# Side-chain replacements in a minibinder against a Porphyromonas tRNA-specific adenosine deaminase

The surface that the binder covers on the tRNA-specific adenosine deaminase of Porphyromonas sp. is built from short stretches of helix and the loops beside them. It is largely nonpolar and aromatic, with charged residues at its margins. The binder, a miniprotein of 63 residues, lays two helices across it. All structures and effects on binding described here are computed, and none has been measured.

Target sequence: MQTPDEFFMRLALEEARLAYEEGEVPIGAVLVHRDRVVSRAHNQTERLSDPTAHAEVLCVSAASSHLDMKYLPECRLYVTIEPCAMCAGAIRWSRVAEVIYGASEEKFGYHVYSEAIIPRSCKVRGGVLEHDARALMQEFFQSKRK

Starting binder sequence: GSDSISFRDLRAFVRAFARLMRRGASEEEQHEVLKEFAEIIREDPKNPKSAKRKFRRLIRLIS

A model of the two together, with the target as the first chain:
Amino acid sequence: MQTPDEFFMRLALEEARLAYEEGEVPIGAVLVHRDRVVSRAHNQTERLSDPTAHAEVLCVSAASSHLDMKYLPECRLYVTIEPCAMCAGAIRWSRVAEVIYGASEEKFGYHVYSEAIIPRSCKVRGGVLEHDARALMQEFFQSKRK
Amino acid sequence: GSDSISFRDLRAFVRAFARLMRRGASEEEQHEVLKEFAEIIREDPKNPKSAKRKFRRLIRLIS
């Protein structure tokens, strides 16, 4: 039986696969409010010619617009890869209640710089479908070395 | 405007960081900038005006 975290992370991975097919770094995200998906997004920095068009930022922005809310205090953000420091900053300002990620980002993940970028009031957990998330990233970067 | 760091400031930082990377910034330089970013974010709730000034200076420095 699939857990709720696994269910929503699988949706985030579907978004990551769309990014992969578009030639983008394959990171996807979904934002959940009361067990309903209210936004989903994937990395589009190349497609939109916008270096800020990360999955997390797009997802949070779309959810704020959809819910007509500046802050997202009862929302859970699922993202396939541990947020970088800049995306962790965006998460901080969104005030989401929880962040769930798949694979750790050991070189540029936010935890390398400071766990406190995401406030203690936000619950953070990782490892959900982490092998799937990591495999997709590895496949993408291996394809780019040719 | 606002005395605290905003999403608009964050977007400016990300764009400046992207320019730094295109100029060939080493991984060490990237880490140094991101450490400064993290320190500024930690300061923001305590000293929002100071944090915003430091953030805008960091953006200019790496632009």

In the starting model, the binder's first helix runs from the target's Trp93 and Ala90, past Met86, to the loop bearing Asp50, Pro51 and Thr52. Its second helix extends from the target's Lys107 and Phe108, over Tyr113, to Ala116, Ile117 and Arg92. Each step makes one replacement in the best design so far and is compared with that design.

## Step 1: F7M

Replacing Phe7 with methionine in the binder's first helix gives a predicted gain. Both side chains rest against the target's Ala90, but new contacts appear elsewhere, between binder Leu10 and target Gly89 and between binder Lys35 and target Tyr113. A flexible methionine may fit this spot more easily than a rigid ring, allowing the helices to settle closer. F7M is carried forward.

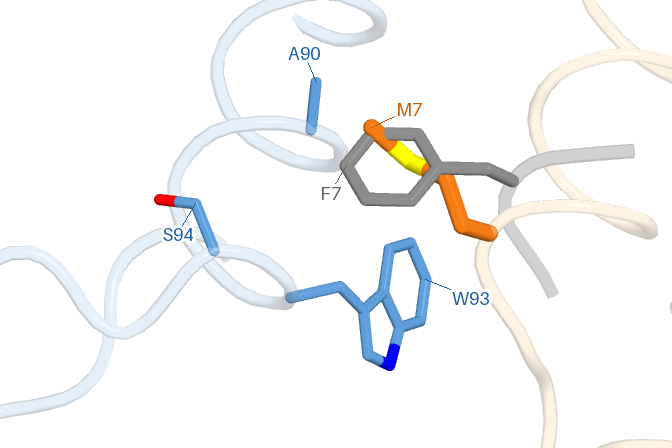
F7M beside the target's Ala90, Trp93 and Ser94, with the old side chain in gray, the new one in orange and target residues in blue. In every panel, a dashed line is a polar contact in that particular model; a bond that most other predictions lack is treated as absent in the text.

## Step 2: I41P

With proline in place of Ile41, the design ranks far lower. Isoleucine at this position in the second helix lies against the target's Arg92, Trp93 and Ile117, whereas the variant cannot be placed on the target with confidence. Proline offers less nonpolar reach and lacks the amide hydrogen needed for helical hydrogen bonding, so it probably disturbs both the packing and the helix. Ile41 stays.

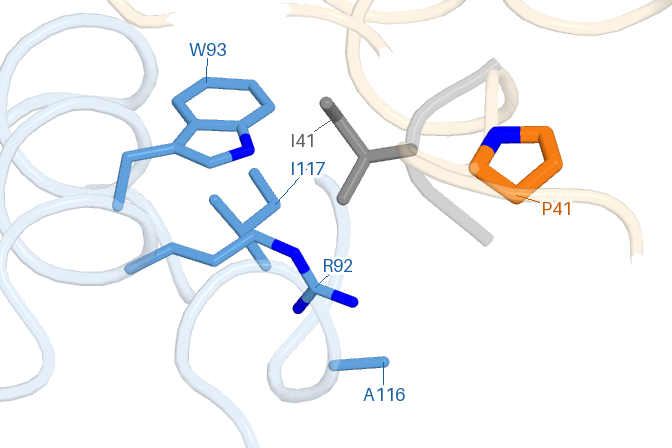
I41P, with the variant laid onto the earlier design's pose, near the target's Arg92, Trp93, Ala116 and Ile117.

## Step 3: Q30W

Q30W brings a large predicted loss. The binder's Gln30, in the second helix, leans on the target's Phe108, and with tryptophan there the model finds no reliable binding arrangement. An aromatic neighbour might seem to invite another ring, but the indole is plausibly too bulky for the space available. The replacement is discarded.

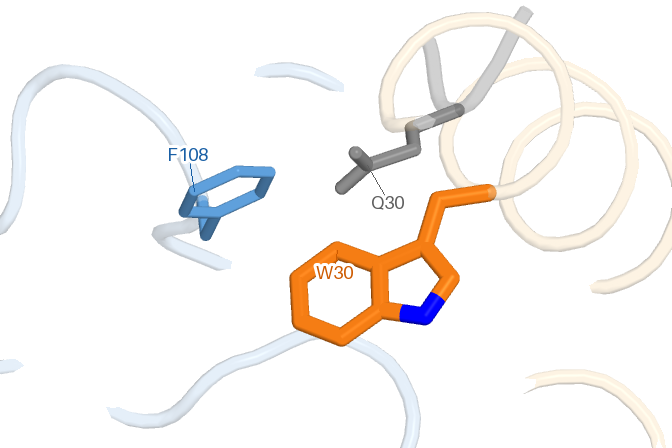
Q30W and the target's Phe108.

## Step 4: Q30H

Histidine at the same position makes the design less likely to bind, by the model. His30 still touches the target's Phe108, and binder Leu34 picks up target Ala85, but the two contacts that appeared with F7M are lost. Together with the tryptophan result, this suggests that rings fit here less comfortably than a slender, flexible glutamine, which is retained.

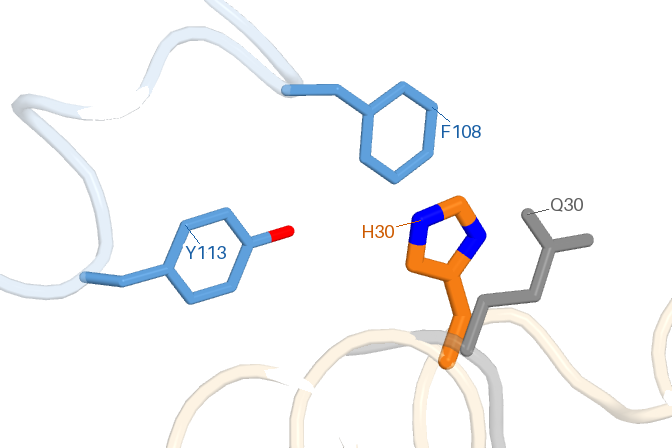
Q30H with the target's Phe108 and Tyr113.

## Step 5: L10I

Predicted affinity falls when Leu10, in the first helix, becomes isoleucine. Leucine contacts the target's Gly89, Ala90 and Trp93, while isoleucine keeps only the last two. Binder Met7 also leaves Ala90, although in the second helix Leu34 gains target Ala85 and Phe37 gains Gly89. Moving the branch closer to the backbone appears to rearrange the packing to no advantage, and leucine is kept.

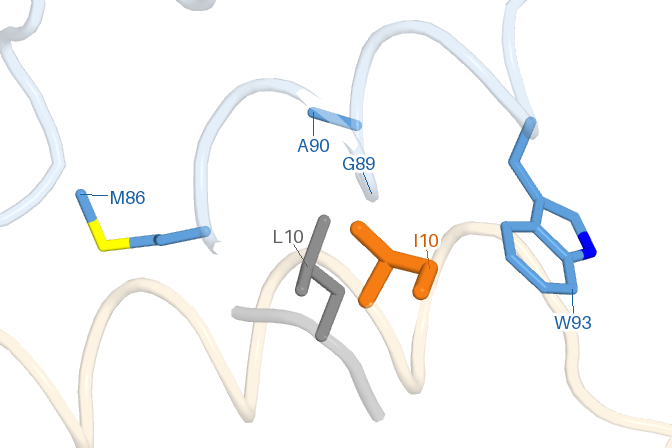
L10I among the target's Met86, Gly89, Ala90 and Trp93.

## Step 6: E27D

Shortening Glu27 to aspartate leaves the ranking essentially unchanged. Either acidic residue, early in the binder's second helix, lies against the target's Lys107 and forms a salt bridge with it. The long lysine side chain can presumably adjust to a carboxylate held one carbon closer to the binder. The best design so far keeps Glu27.

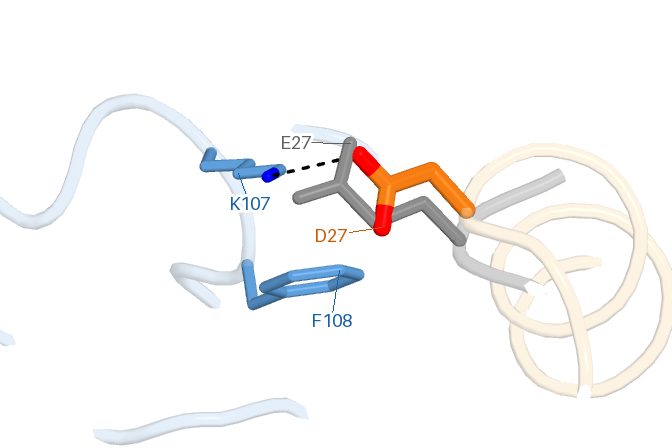
E27D beside the target's Lys107 and Phe108.

## Step 7: L34V

The modelled interface deteriorates sharply with L34V. Leu34 sits midway along the binder's second helix, against the target's Tyr113, and the valine variant has no dependable docked structure. Valine is shorter and branches at its beta carbon, a shape that helices accommodate poorly, and either feature could contribute. The replacement is not adopted.

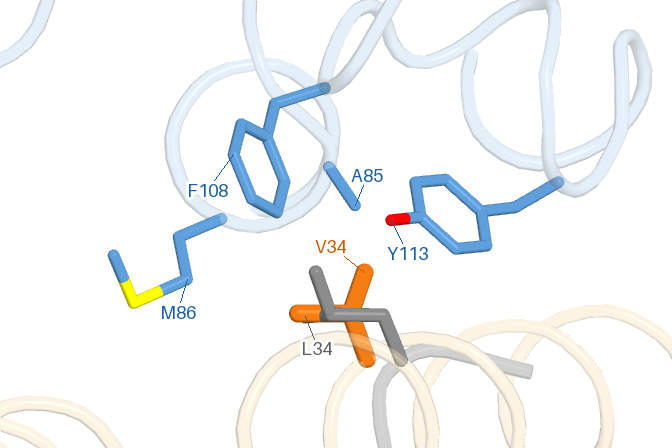
L34V with the target's Ala85, Met86, Phe108 and Tyr113.

## Step 8: H31R

Exchanging His31 for arginine causes a large predicted loss. This histidine in the second helix fits against the target's Lys107, Phe108 and Tyr113, and also hydrogen bonds to the tyrosine. With arginine, the position of the binder becomes uncertain. A long, positively charged side chain is probably a poor substitute for a compact polar ring, particularly next to Lys107, so His31 remains.

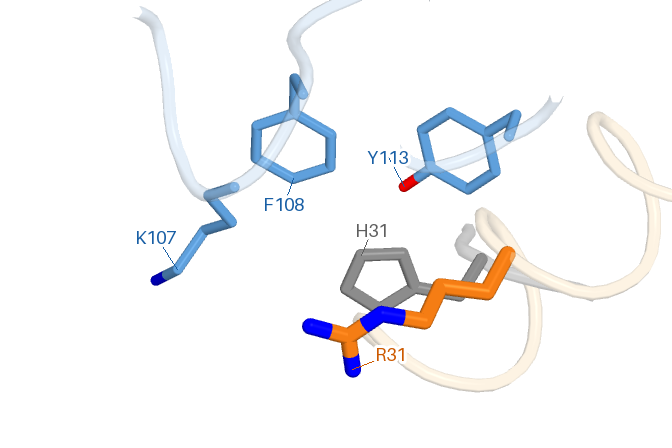
H31R near the target's Lys107, Phe108 and Tyr113.

## Step 9: H31T

Threonine at position 31 also ranks far lower. Again no convincing complex emerges, so there are no new contacts to compare. Threonine can form hydrogen bonds, but it is probably too short to reach the target's Tyr113 while covering Lys107 and Phe108. Since it is small and neutral, excess bulk or charge cannot be the whole explanation at this position. It is set aside.

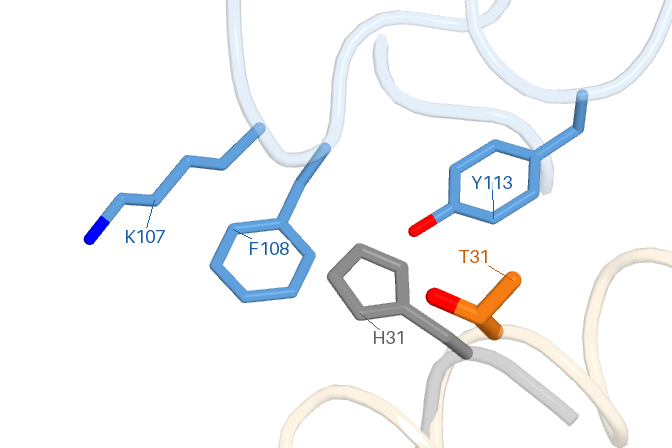
H31T near the target's Lys107, Phe108 and Tyr113.

## Step 10: V14M

Predicted affinity rises when methionine replaces Val14 in the first helix. Valine touches the target's Pro51, Thr52 and Met86. Methionine gives up Pro51, keeps the other two and extends to His54 and Val57. The longer, unbranched side chain seems to fill a recess that valine only borders. V14M joins F7M in the best design so far.

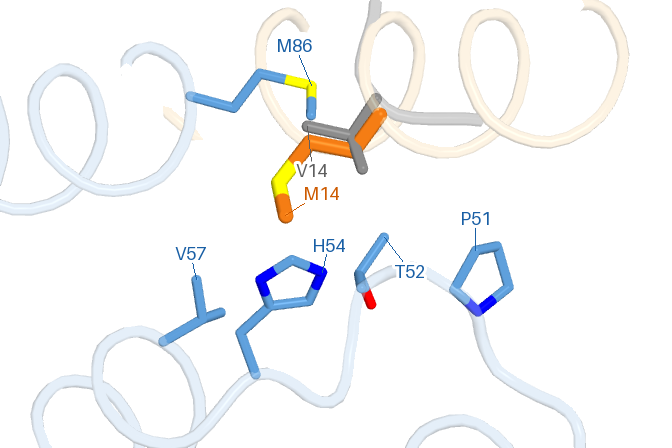
V14M among the target's Pro51, Thr52, His54, Val57 and Met86.

## Step 11: H31Y

With H31Y, the design is much less likely to bind, by the model. Tyrosine preserves the aromatic character and hydrogen-bonding capacity of His31, yet the variant finds no trustworthy placement. Its larger ring and more distant polar group probably cannot reproduce the fit against the target's Lys107, Phe108 and Tyr113. All three substitutions point to a need for histidine's particular size and geometry, and it is retained.

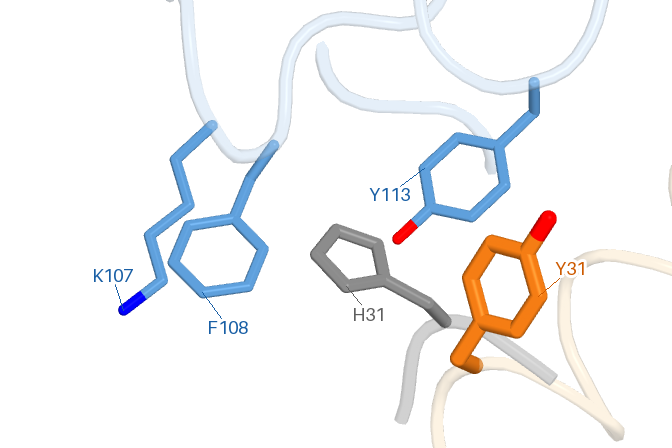
H31Y near the target's Lys107, Phe108 and Tyr113.

## Step 12: M14L

Changing the new Met14 to leucine produces a large predicted loss. Leucine holds on to the target's Thr52 and Met86 but no longer reaches His54 or Val57, and a new contact between binder Leu34 and target Phe108 does not compensate. Leucine and valine are both nonpolar, branched and shorter than methionine, and both miss these two residues. Reach and shape therefore seem to matter beyond hydrophobicity, and Met14 stays.

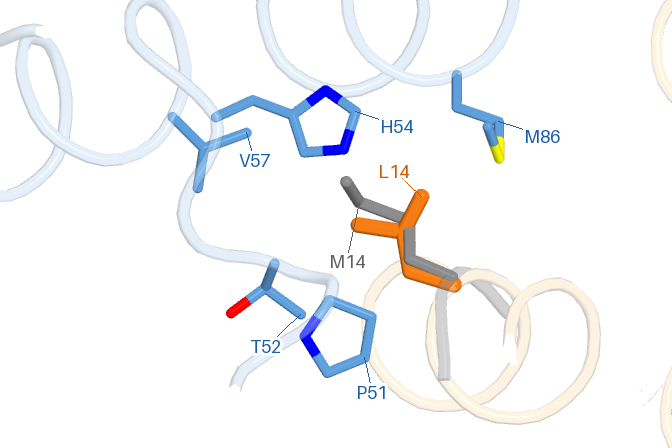
M14L among the target's Pro51, Thr52, His54, Val57 and Met86.

## Step 13: L10I

In the design that now carries Met14, L10I ranks lower. As before, isoleucine keeps the target's Ala90 and Trp93 but loses Gly89, which binder Phe37 contacts instead. This time Met7 loses no contact, which suggests that the local fit of residue 10 is the common cause. Leu10 is again retained.

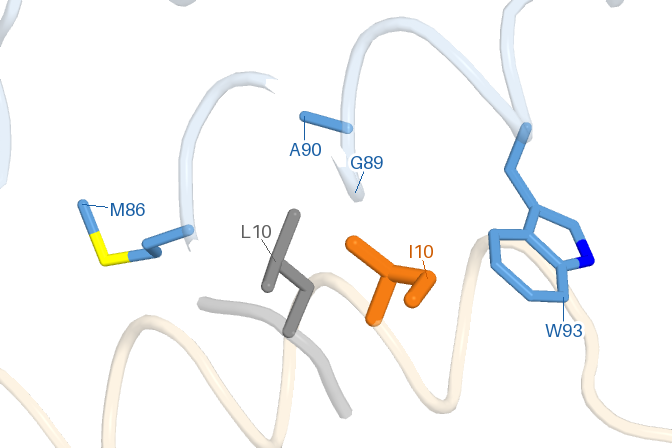
L10I in the Met14 design, with the target's Met86, Gly89, Ala90 and Trp93.

## Step 14: R42V

The modelled interface improves with R42V, toward the end of the second helix. In the best design so far, Arg42 only grazes the target's Ser114 and Ala116, whereas valine sits directly against Ala116. A compact nonpolar group plausibly suits the alanine's methyl better than a long charged chain with no salt bridge to the target. Although binder Lys35 loses contact with target Tyr113, R42V is carried forward alongside F7M/V14M.

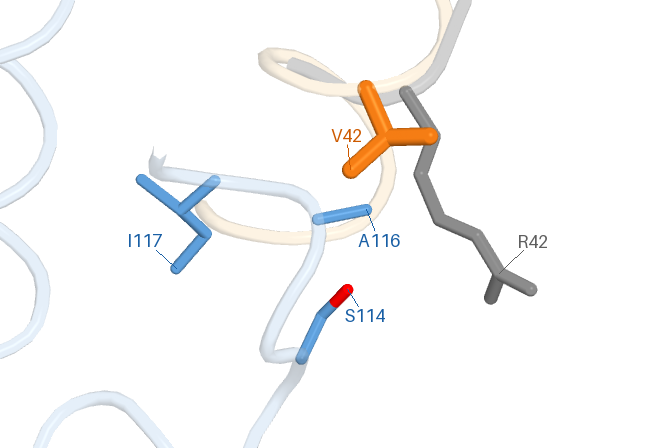
R42V beside the target's Ser114, Ala116 and Ile117.

## Step 15: L34S

Serine in place of Leu34 lowers predicted affinity. Ser34 still touches the target's Tyr113, so the pattern of contacts does not account for the loss. A side chain this small probably covers less of the ring and, like valine, gives the helix less support than leucine does. The smaller penalty than with valine shows that size alone is an unlikely explanation, although the backgrounds differ. Leucine stays.

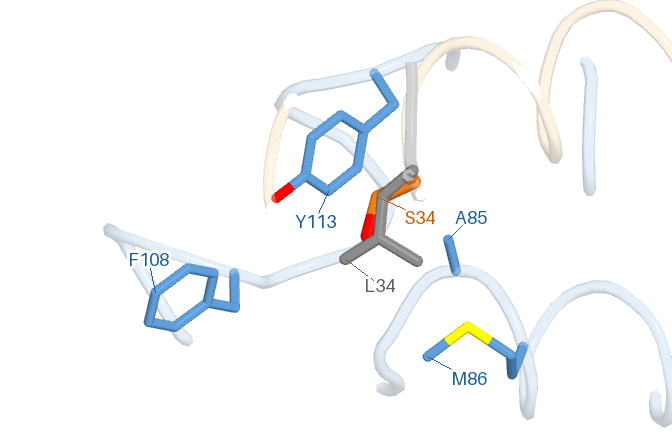
L34S with the target's Ala85, Met86, Phe108 and Tyr113.

## Step 16: L10I

Made in the F7M/V14M/R42V design, L10I gives neither a predicted gain nor a loss. Leucine here contacts the target's Ala90 and Trp93, while isoleucine contacts Gly89 and Ala90. In this background leucine has no Gly89 contact to lose, which may be why the earlier penalty disappears. The effect of a replacement can thus depend on the rest of the design. With no benefit from isoleucine, Leu10 is kept.

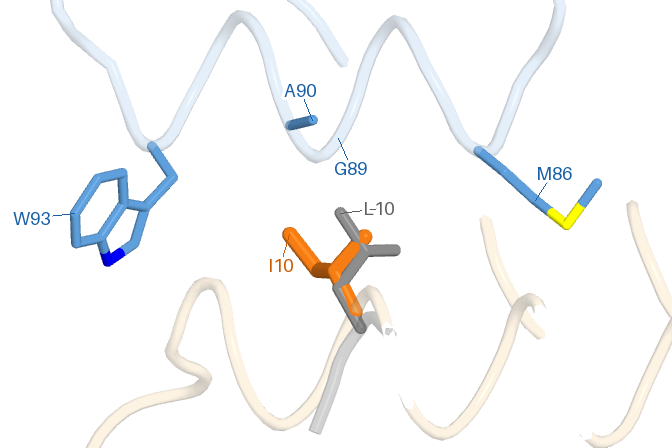
L10I in the Val42 design, with the target's Met86, Gly89, Ala90 and Trp93.

## Step 17: L34Q

L34Q ranks about level with the best design so far. Glutamine maintains leucine's packing against the target's Tyr113 and adds a hydrogen bond to it, which may offset the cost of placing a polar group in the interface. Both residues are longer than valine or serine and sit well in helices, so these properties appear more important here than strict hydrophobicity. The replacement is not carried forward.

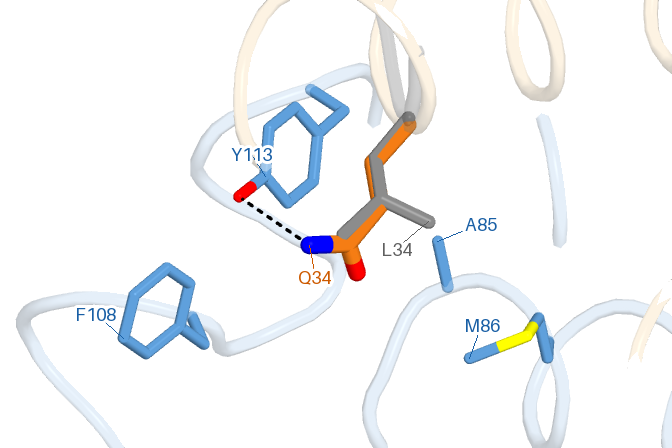
L34Q with the target's Ala85, Met86, Phe108 and Tyr113.

## Step 18: P45A

Predicted affinity holds steady when Pro45 becomes alanine. At the far end of the binder's second helix, either residue merely brushes the target's Arg92. The position seems too peripheral for the exchange to matter, and Pro45 remains.

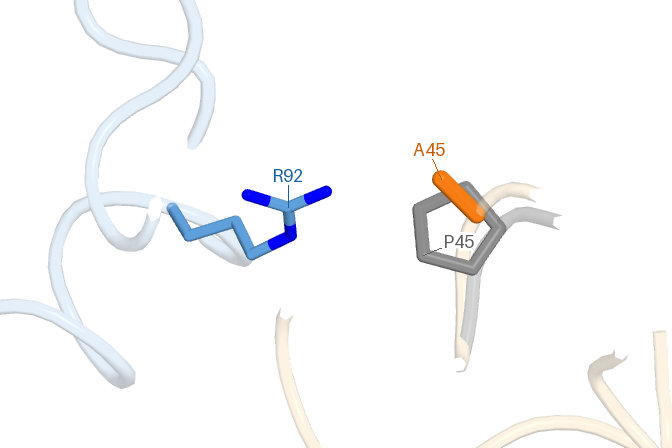
P45A beside the target's Arg92.

## The resulting design and what the target favors

The best design overall is F7M/V14M/R42V, which ranks far higher than the starting binder and has a confidently predicted interface.

Final binder sequence: GSDSISMRDLRAFMRAFARLMRRGASEEEQHEVLKEFAEIIVEDPKNPKSAKRKFRRLIRLIS

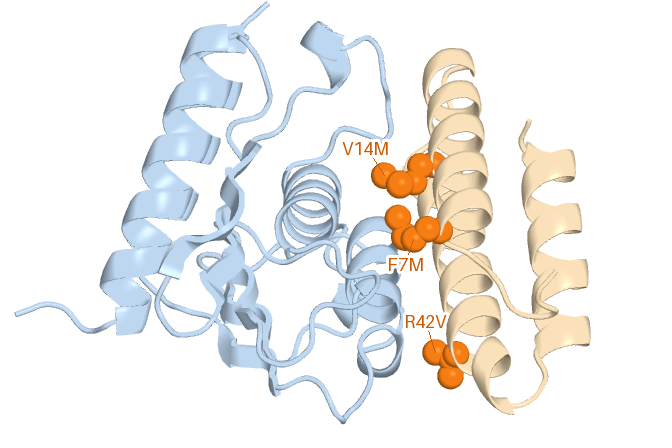
The whole final complex, with the target in pale blue, the binder in pale orange and the side chains that differ from the start as orange spheres.

Along the binder's first helix, the predictions favor flexible nonpolar side chains of sufficient reach. Methionine at position 7 lies against the target's Ala90 and Trp93, with leucine beside it at position 10, where isoleucine is at best equivalent. Methionine at position 14 extends to the target's His54 and Val57. Binder Phe13, Phe17 and Phe37 surround target Met86 in the final model, though their contribution is untested.

Along the second helix, the predictions favor histidine at position 31, hydrogen bonded to the target's Tyr113, and isoleucine at position 41, against Arg92, Trp93 and Ile117. Either acidic residue at position 27 pairs with target Lys107. Glutamine suits position 30 beside target Phe108, leucine or glutamine suits position 34 against Tyr113, and a compact valine suits position 42 against Ala116.

The models argue against rings at position 30, arginine, threonine or tyrosine at 31, short side chains at 34, shorter branched ones at 14 and proline at 41. Overall, they favor side chains that match the depth and shape of each site while preserving the helices that present them.